Q: The site on TonB, an energy transducer from Psychrobacter, mixes greasy side chains with lysines, arginines and exposed backbone. How can a binder cover the nonpolar parts while satisfying the polar ones?

The target sequence is EKAAQEKAAQEKAAQEKAAQEKAAQEKAAANNKPKSFSASQARWKRKPKFELPQQVDRRARLGEIFNLTLEVIVDKQGNVTKVTVTKSSGNQIVDNATITEVKRSKLHPFTEDNLPVVGKIILPVEYVKK

The starting 92-residue minibinder is MYEEVKEQAERLFPDFSDFRISEDLYNFLQILRQEPEGDVYFAFMNKDNEAKAVIEYNLDTGELEVDFFDEYSEEEKEEFREGVLEFIRLNQ

Structure prediction before any mutation:
């Protein structure tokens, strides 16, 4: 009788602890998932220098436009950890140079409730041959 | 020429199946053949256009820098770097 009550209490306590641990893991995982921000919310510590590569500049016509769009993931330290080309400029040299420059950039970490979070931005980049 | 690049990609980069190595090496080779000097910047991607590594290769000195987007062991990083250098050597 008493042993059965103690066993039931131990099982209940174990279930509650497991539920609390699972909830804590889910909260931590949600806190680490990238959160979306606008590109205008990006605050650069080392600003990317988007200049038309000389190889393209030499051959491009006056007024020619190169547009691409990148999805960029920024970690809690402001480092770029993922770059995906969601729309190519149609010129691989332009795309490659842009990816490289974004990888070399640094941002102030994105924040939510004054705590750093992993951020995601959609970054349009445009070059114009002048 | 693409089939030769595909064979080289499979032989030189056997541990990088999450990259689209054959396609990217082919494109890299086209750029190398068009540039007379200086630095060449290139991004290796996966099939979803996610960058996996960026390289900077100096045509004048033969120096190669590689920067990875994911965590890799030092052994894996050196394997990739050596693969790129050997690819360049085979196609010069």
């Amino acid at each position: 009788e008493k042993a059965a009550q103690e066993k039931a209490a131990q099982e209940k306590a174990a279930q509650e602890k497991a539920a609390q641990e699972k909830a804590a893991q889910e909260k931590a995982a949600a806190n680490n998932k990238p959160k979306s921000f606008s590109a205008s919310q990006a605050r650069w510590k080392r600003k990317p220098k988007f200049e038309l590569p000389q190889q393209v500049d030499r051959r491009a016509r006056l007024g020619e436009i190169f547009n691409l769009t990148l999805e960029v993931i920024v970690d809690k330290q402001g480092n770029v950890t993922k770059v995906t080309v969601t729309k190519s400029s149609g010129n691989q040299i332009v795309d490659n140079a842009t990816i490289t420059e974004v990888k070399r950039s640094k941002l102030h970490p994105f924040t939510e409730d004054n705590l750093p979070v992993v951020g995601k931005i959609i970054l349009p980049v445009e070059y114009v041959k002048k | 020429m693409y089939e030769e690049v595909k064979e080289q990609a499979e032989r030189l980069f056997p541990d990088f199946s999450d990259f689209r190595i054959s396609e990217d090496l082919y494109n890299f080779l086209q750029i190398l053949r068009q540039e007379p000097e200086g630095d060449v910047y290139f991004a290796f991607m996966n099939k979803d256009n996610e960058a996996k590594a960026v390289i900077e290769y100096n045509l004048d000195t033969g120096e190669l820098e590689v920067d990875f987007f994911d965590e890799y062991s030092e052994e894996e990083k050196e394997e990739f770097r050596e693969g790129v250098l050997e690819f360049i050597r085979l196609n010069q």

A: Each mutant is compared with the incumbent, the best design so far. All structures and binding effects here are computed, not measured.

Q: What happens on changing binder alanine 51 to histidine and aspartate 67 to glutamine?

A: Predicted binding is greatly reduced. Ala51 pairs its backbone with target Val83, and Asp67 rests against target Lys103. The mutant has no reliable modelled placement, and neither replacement can be blamed alone.

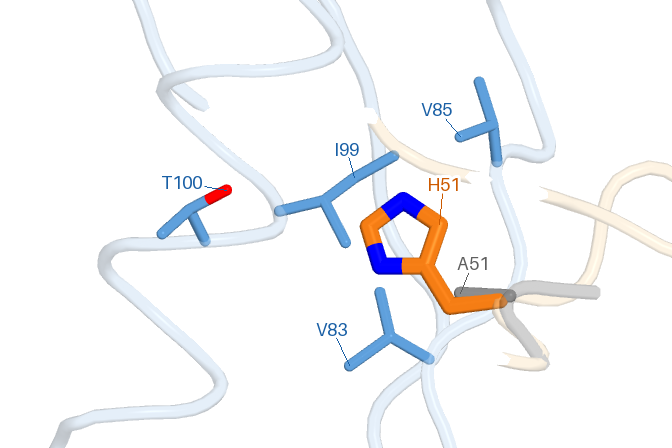
Alanine 51 to histidine is overlaid on the earlier pose, old side chain gray and new orange, with target Val83, Val85 and Ile99 in blue. Only one of the repeated predictions is pictured each time, with dashes for its possible hydrogen bonds; only those that persist from model to model count as bonds in the text.

Q: And alanine 43 to serine with valine 54 to glutamate?

A: Computed binding goes down sharply, leaving no dependable complex. Ala43 touches target Ile99, and Val54 grazes target Ile99, Thr100 and Lys103. Polar groups may be costly to bury there.

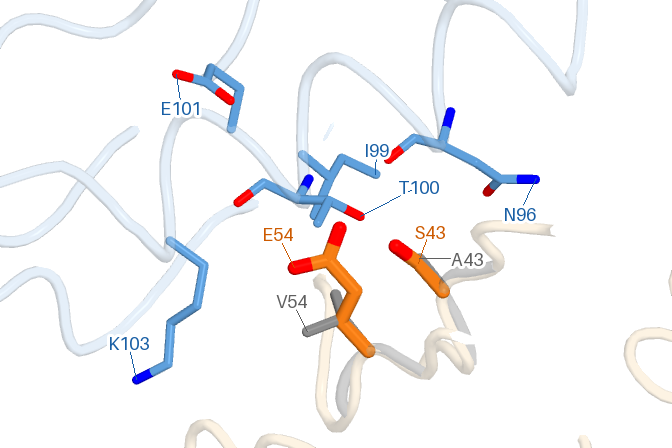
Alanine 43 to serine and valine 54 to glutamate are overlaid on the earlier pose near target Ile99, Thr100 and Lys103.

Q: What about tyrosine 41 to proline and glycine 83 to alanine?

A: Predicted binding is improved, and this becomes the incumbent. Tyr41 lies against target Thr100, whereas proline also reaches Ala97. Binder Pro36 gains contact with target Arg58, and binder Glu56 with Thr100. The compact ring may seat better, though Ala83, away from the interface, could help by stabilizing its helix.

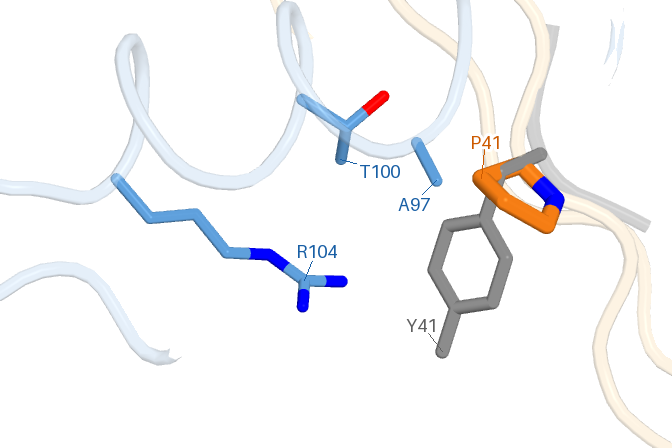
Tyrosine 41 to proline appears with target Ala97, Thr100 and Arg104.

Q: Aspartate 24 to proline, alanine 51 to glutamate and glutamate 56 to arginine?

A: This mutant is expected to be a much weaker binder, with no trustworthy placement. Glu56 forms a salt bridge with target Arg104, which arginine might repel. Glutamate could also disturb the backbone pairing with target Val83, and proline could strain the binder's helix.

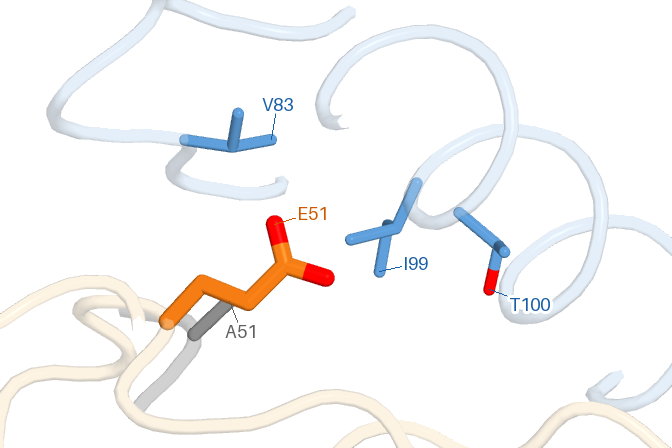
Alanine 51 to glutamate is superimposed on the earlier pose beside target Val83, Ile99 and Thr100.

Q: How about asparagine 49 to histidine, valine 54 to methionine and glutamate 56 to asparagine?

A: It underperforms badly in silico. His49 keeps the backbone bond to target Val85, and Met54 touches target Thr100 as well as Lys103. Asn56, however, loses target Thr100 and Arg104, and binder Pro36, Pro41 and Asp67 shed contacts. The longer methionine may shift the fit, or asparagine may cover Thr100 poorly.

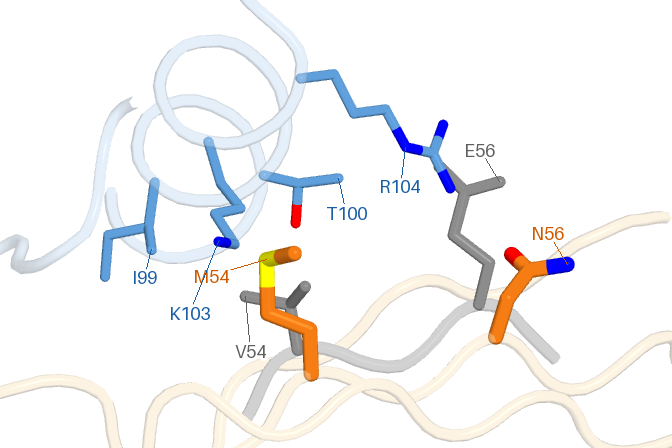
Valine 54 to methionine and glutamate 56 to asparagine appear with target Thr100, Lys103 and Arg104.

Q: Asparagine 27 to arginine, glutamate 35 to glutamine and methionine 45 to histidine?

A: Predicted binding is essentially unchanged, so the incumbent stays. Arg27 loses the hydrogen bond to target Gln92, His45 only brushes target Ile99, and Gln35 trades a salt bridge with target Arg58 for a hydrogen bond to Gln55. The contacts do not explain why these losses cost so little.

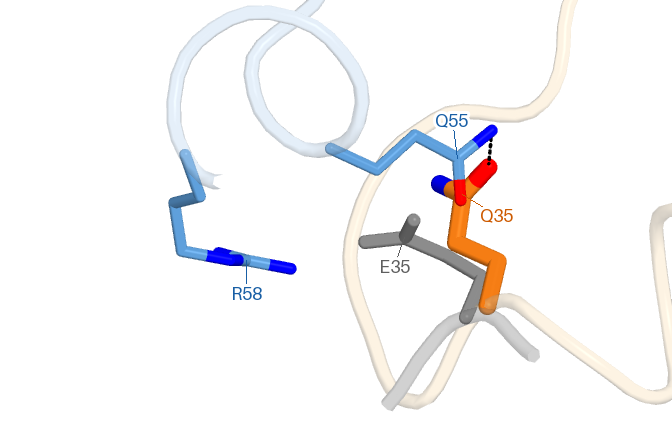
Glutamate 35 to glutamine is shown with target Gln55 and Arg58.

Q: What follows from isoleucine 31 to tyrosine and alanine 43 to tyrosine?

A: Computed binding drops steeply, and no credible complex emerges. Ile31 meets target Ile93, while Ala43 sits against target Ile99 with its backbone bonded to Asn96. Aromatic rings may be too bulky for either spot.

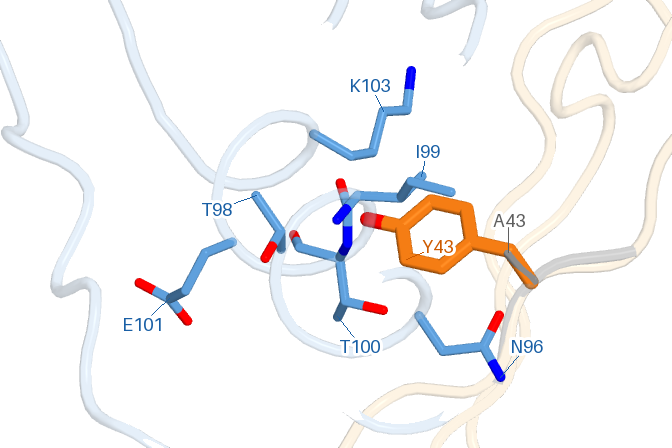
Alanine 43 to tyrosine is overlaid on the earlier pose near target Asn96, Ile99 and Thr100.

Q: And proline 36 to valine, methionine 45 to leucine and asparagine 49 to aspartate?

A: Predicted binding is reduced. Leu45 still touches target Ile99, and Asp49 retains the backbone bond to target Val85. But Val36 lets go of target Arg58, and binder Ala43 loses its bond to target Asn96, either of which may contribute.

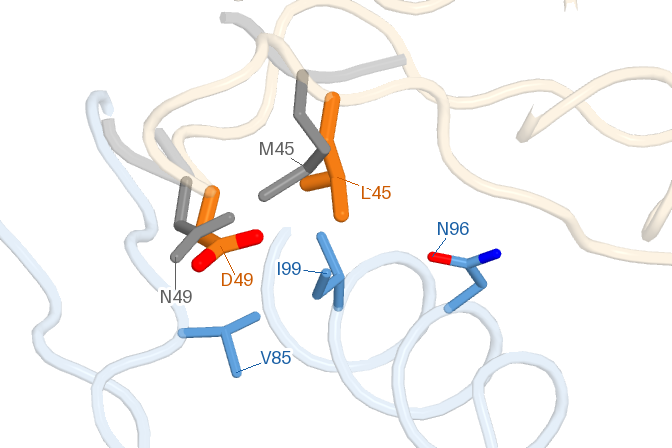
Asparagine 49 to aspartate and methionine 45 to leucine appear with target Val85, Asn96 and Ile99.

Q: Phenylalanine 42 to valine, valine 54 to aspartate and phenylalanine 68 to glutamine?

A: A far weaker binder is expected, and its placement is uncertain. Phe42 contacts target Asn96, Val54 leans on target Lys103, and Phe68 skims that lysine. Removing so much nonpolar surface could harm both fold and interface.

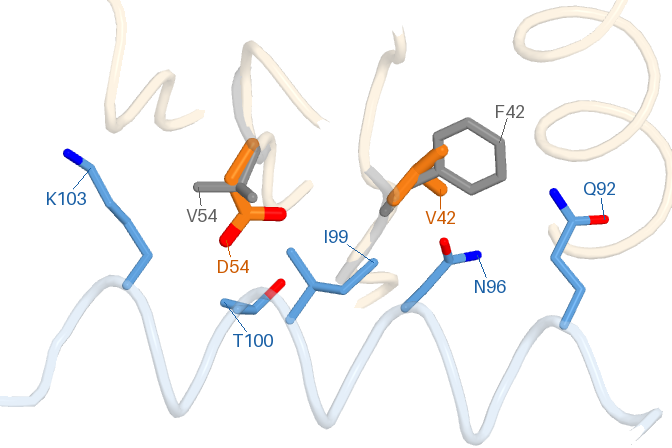
Valine 54 to aspartate and phenylalanine 42 to valine are overlaid on the earlier pose by target Asn96, Ile99 and Lys103.

Q: What about proline 36 to aspartate with glutamate 50 to proline?

A: Predicted binding is heavily reduced, without a reliable pose. The proline touching target Arg58 is gone, as is the glutamate paired with target Lys82. Pro50 might also distort the loop whose backbone bonds to the target's strand.

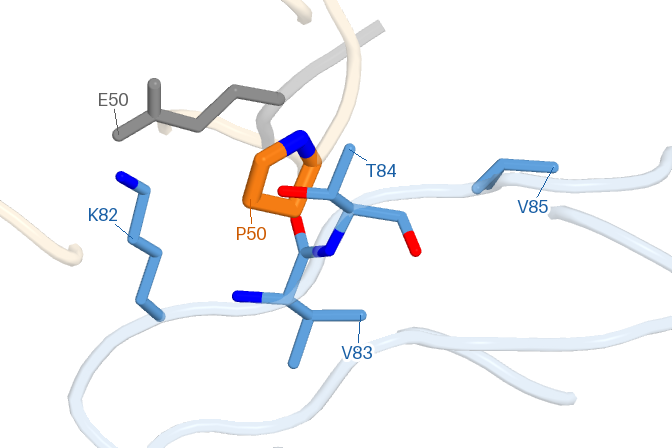
Glutamate 50 to proline is superimposed on the earlier pose along target Lys82, Val83, Thr84 and Val85.

Q: Proline 41 to serine, aspartate 48 to serine and phenylalanine 69 to isoleucine?

A: In silico, this underperforms by a wide margin. Phe69 spans target Thr81, Lys82, Val83 and Lys103, but isoleucine reaches only Lys103. Ser41 gives up target Ala97 and hydrogen-bonds to Arg104, while position 48 stays marginal. New polar contacts apparently cannot repay the lost packing.

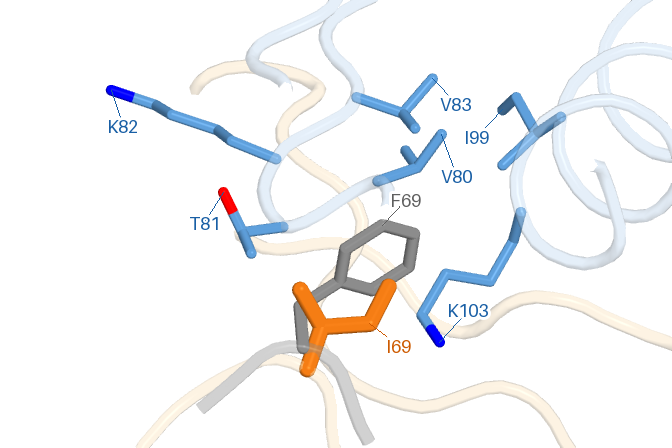
Phenylalanine 69 to isoleucine appears with target Thr81, Lys82, Val83 and Lys103.

Q: How do alanine 51 to leucine, glutamate 56 to proline and phenylalanine 68 to valine fare?

A: Computed binding goes far down, with no convincing complex. Leucine may crowd the pairing with target Val83. Proline removes the side chain touching target Thr100 and Arg104, and lacks the amide hydrogen that strands use to pair.

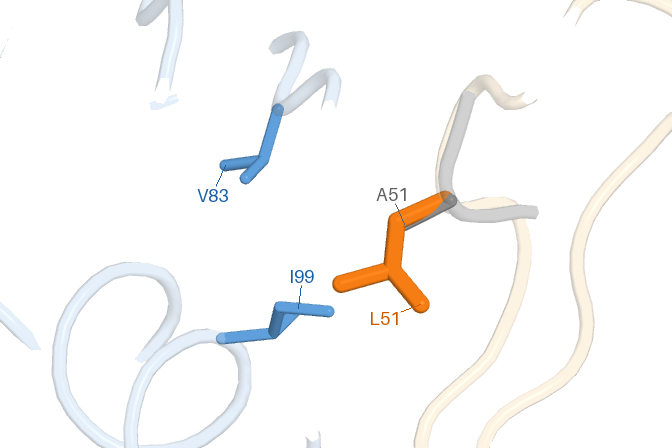
Alanine 51 to leucine is overlaid on the earlier pose beside target Val83 and Ile99.

Q: Proline 36 to threonine and glutamate 50 to glutamine?

A: The mutant is expected to be a weaker binder. Thr36 loses target Arg58, and Gln50 touches target Thr84 instead of forming a salt bridge with Lys82. Either loss could be responsible.

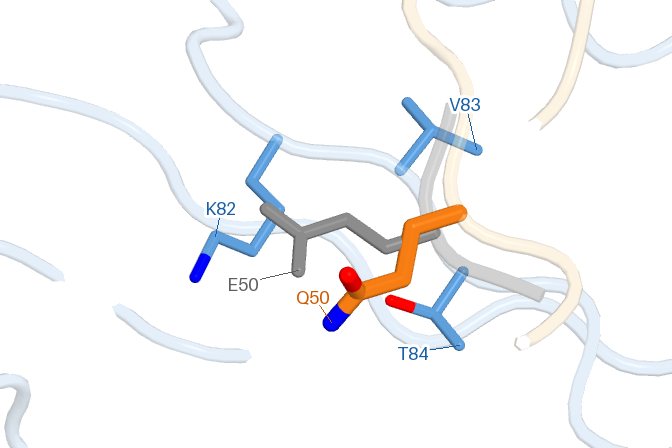
Glutamate 50 to glutamine is shown with target Lys82, Val83 and Thr84.

Q: And glutamate 37 to aspartate with glutamate 56 to isoleucine?

A: Computed binding goes up, making this the incumbent. Ile56 keeps contact with target Thr100 but gives up Arg104, so that salt bridge appears dispensable. A branched, nonpolar side chain may suit both the binder's strand and the threonine's methyl group. Position 37 has no lasting contact before or after, but could still contribute.

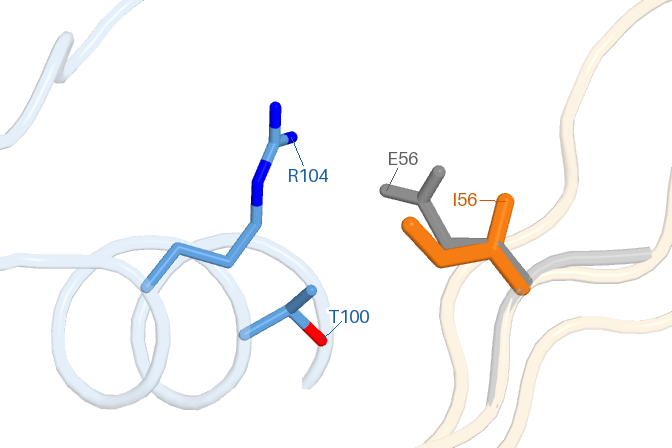
Glutamate 56 to isoleucine appears with target Thr100 and Arg104.

Q: Glutamate 4 to arginine, lysine 6 to valine and phenylalanine 19 to lysine?

A: This outperforms the incumbent in silico and takes its place. None of these positions steadily touches the target, so the effect seems indirect. Binder Glu35 and Asp37 gain salt bridges to target Arg59 and Arg58 respectively, and binder Asp24 gains a backbone hydrogen bond with target Gln92. Binder Asn27, Pro41 and Phe42 lose some packing.

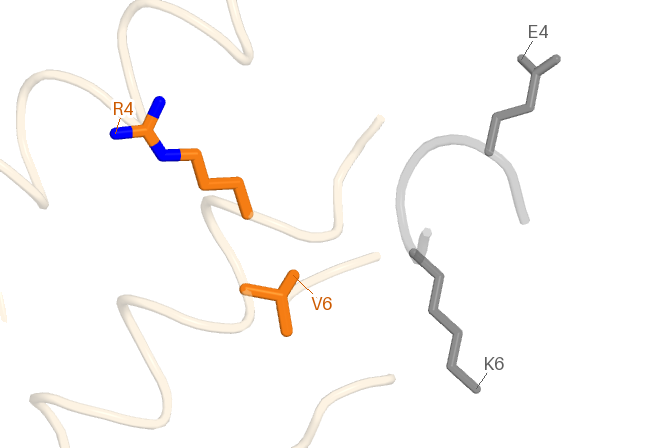
Glutamate 4 to arginine and lysine 6 to valine are shown with the old binder overlaid on the new pose and no target residue close enough to draw.

Q: What about alanine 43 to phenylalanine and aspartate 48 to lysine?

A: Predicted binding is sharply reduced, with no dependable placement. Ala43 lightly touches target Asn96 and Ile99, and Asp48 grazes target Thr84. The ring may not fit, and lysine adds positive charge near an already basic site.

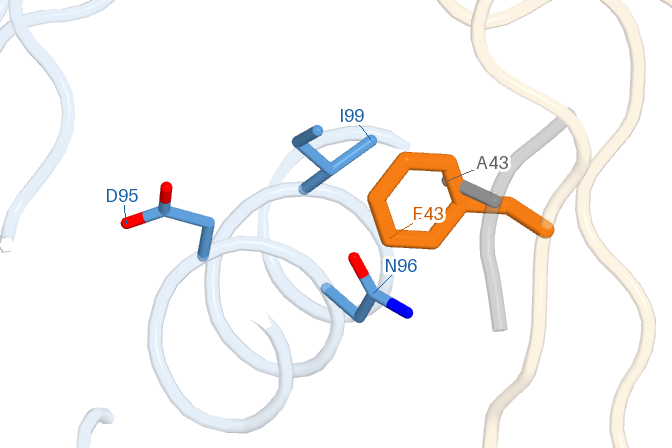
Alanine 43 to phenylalanine appears with target Asp95, Asn96 and Ile99.

Q: Which design is best overall?

A: The incumbent, expected to be a much stronger binder than the start. It carries tyrosine 41 to proline, glycine 83 to alanine, glutamate 37 to aspartate, glutamate 56 to isoleucine, glutamate 4 to arginine, lysine 6 to valine and phenylalanine 19 to lysine.

Its sequence is MYERVVEQAERLFPDFSDKRISEDLYNFLQILRQEPDGDVPFAFMNKDNEAKAVIIYNLDTGELEVDFFDEYSEEEKEEFREAVLEFIRLNQ

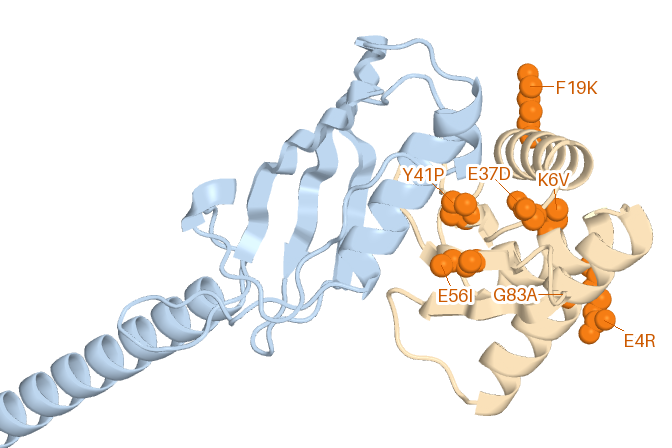
The final complex shows the target in pale blue and the binder in pale orange, with side chains that differ from the start as orange spheres.

Q: What does this target want from a binder?

A: The predictions favor compact, nonpolar side chains against the target's helix: Pro41 on target Ile93, Asn96 and Ala97, a small Ala43, and Val54 and Ile56 around target Thr100. Binder Asn49 and Ala51 pair through their backbones with target Val85 and Val83, while the broad ring of binder Phe69 links that strand to target Lys103. Around the rim, the predictions favor binder Pro36 against target Arg58, and acidic residues at binder positions 35, 37, 65 and 67 facing target Arg58, Arg59 and Arg104.

They disfavor larger or polar replacements at binder positions 43 and 51, acids at 54, proline at 50 or 56, and losing the ring at 69. Every mutant combines replacements, so each of these preferences remains an inference.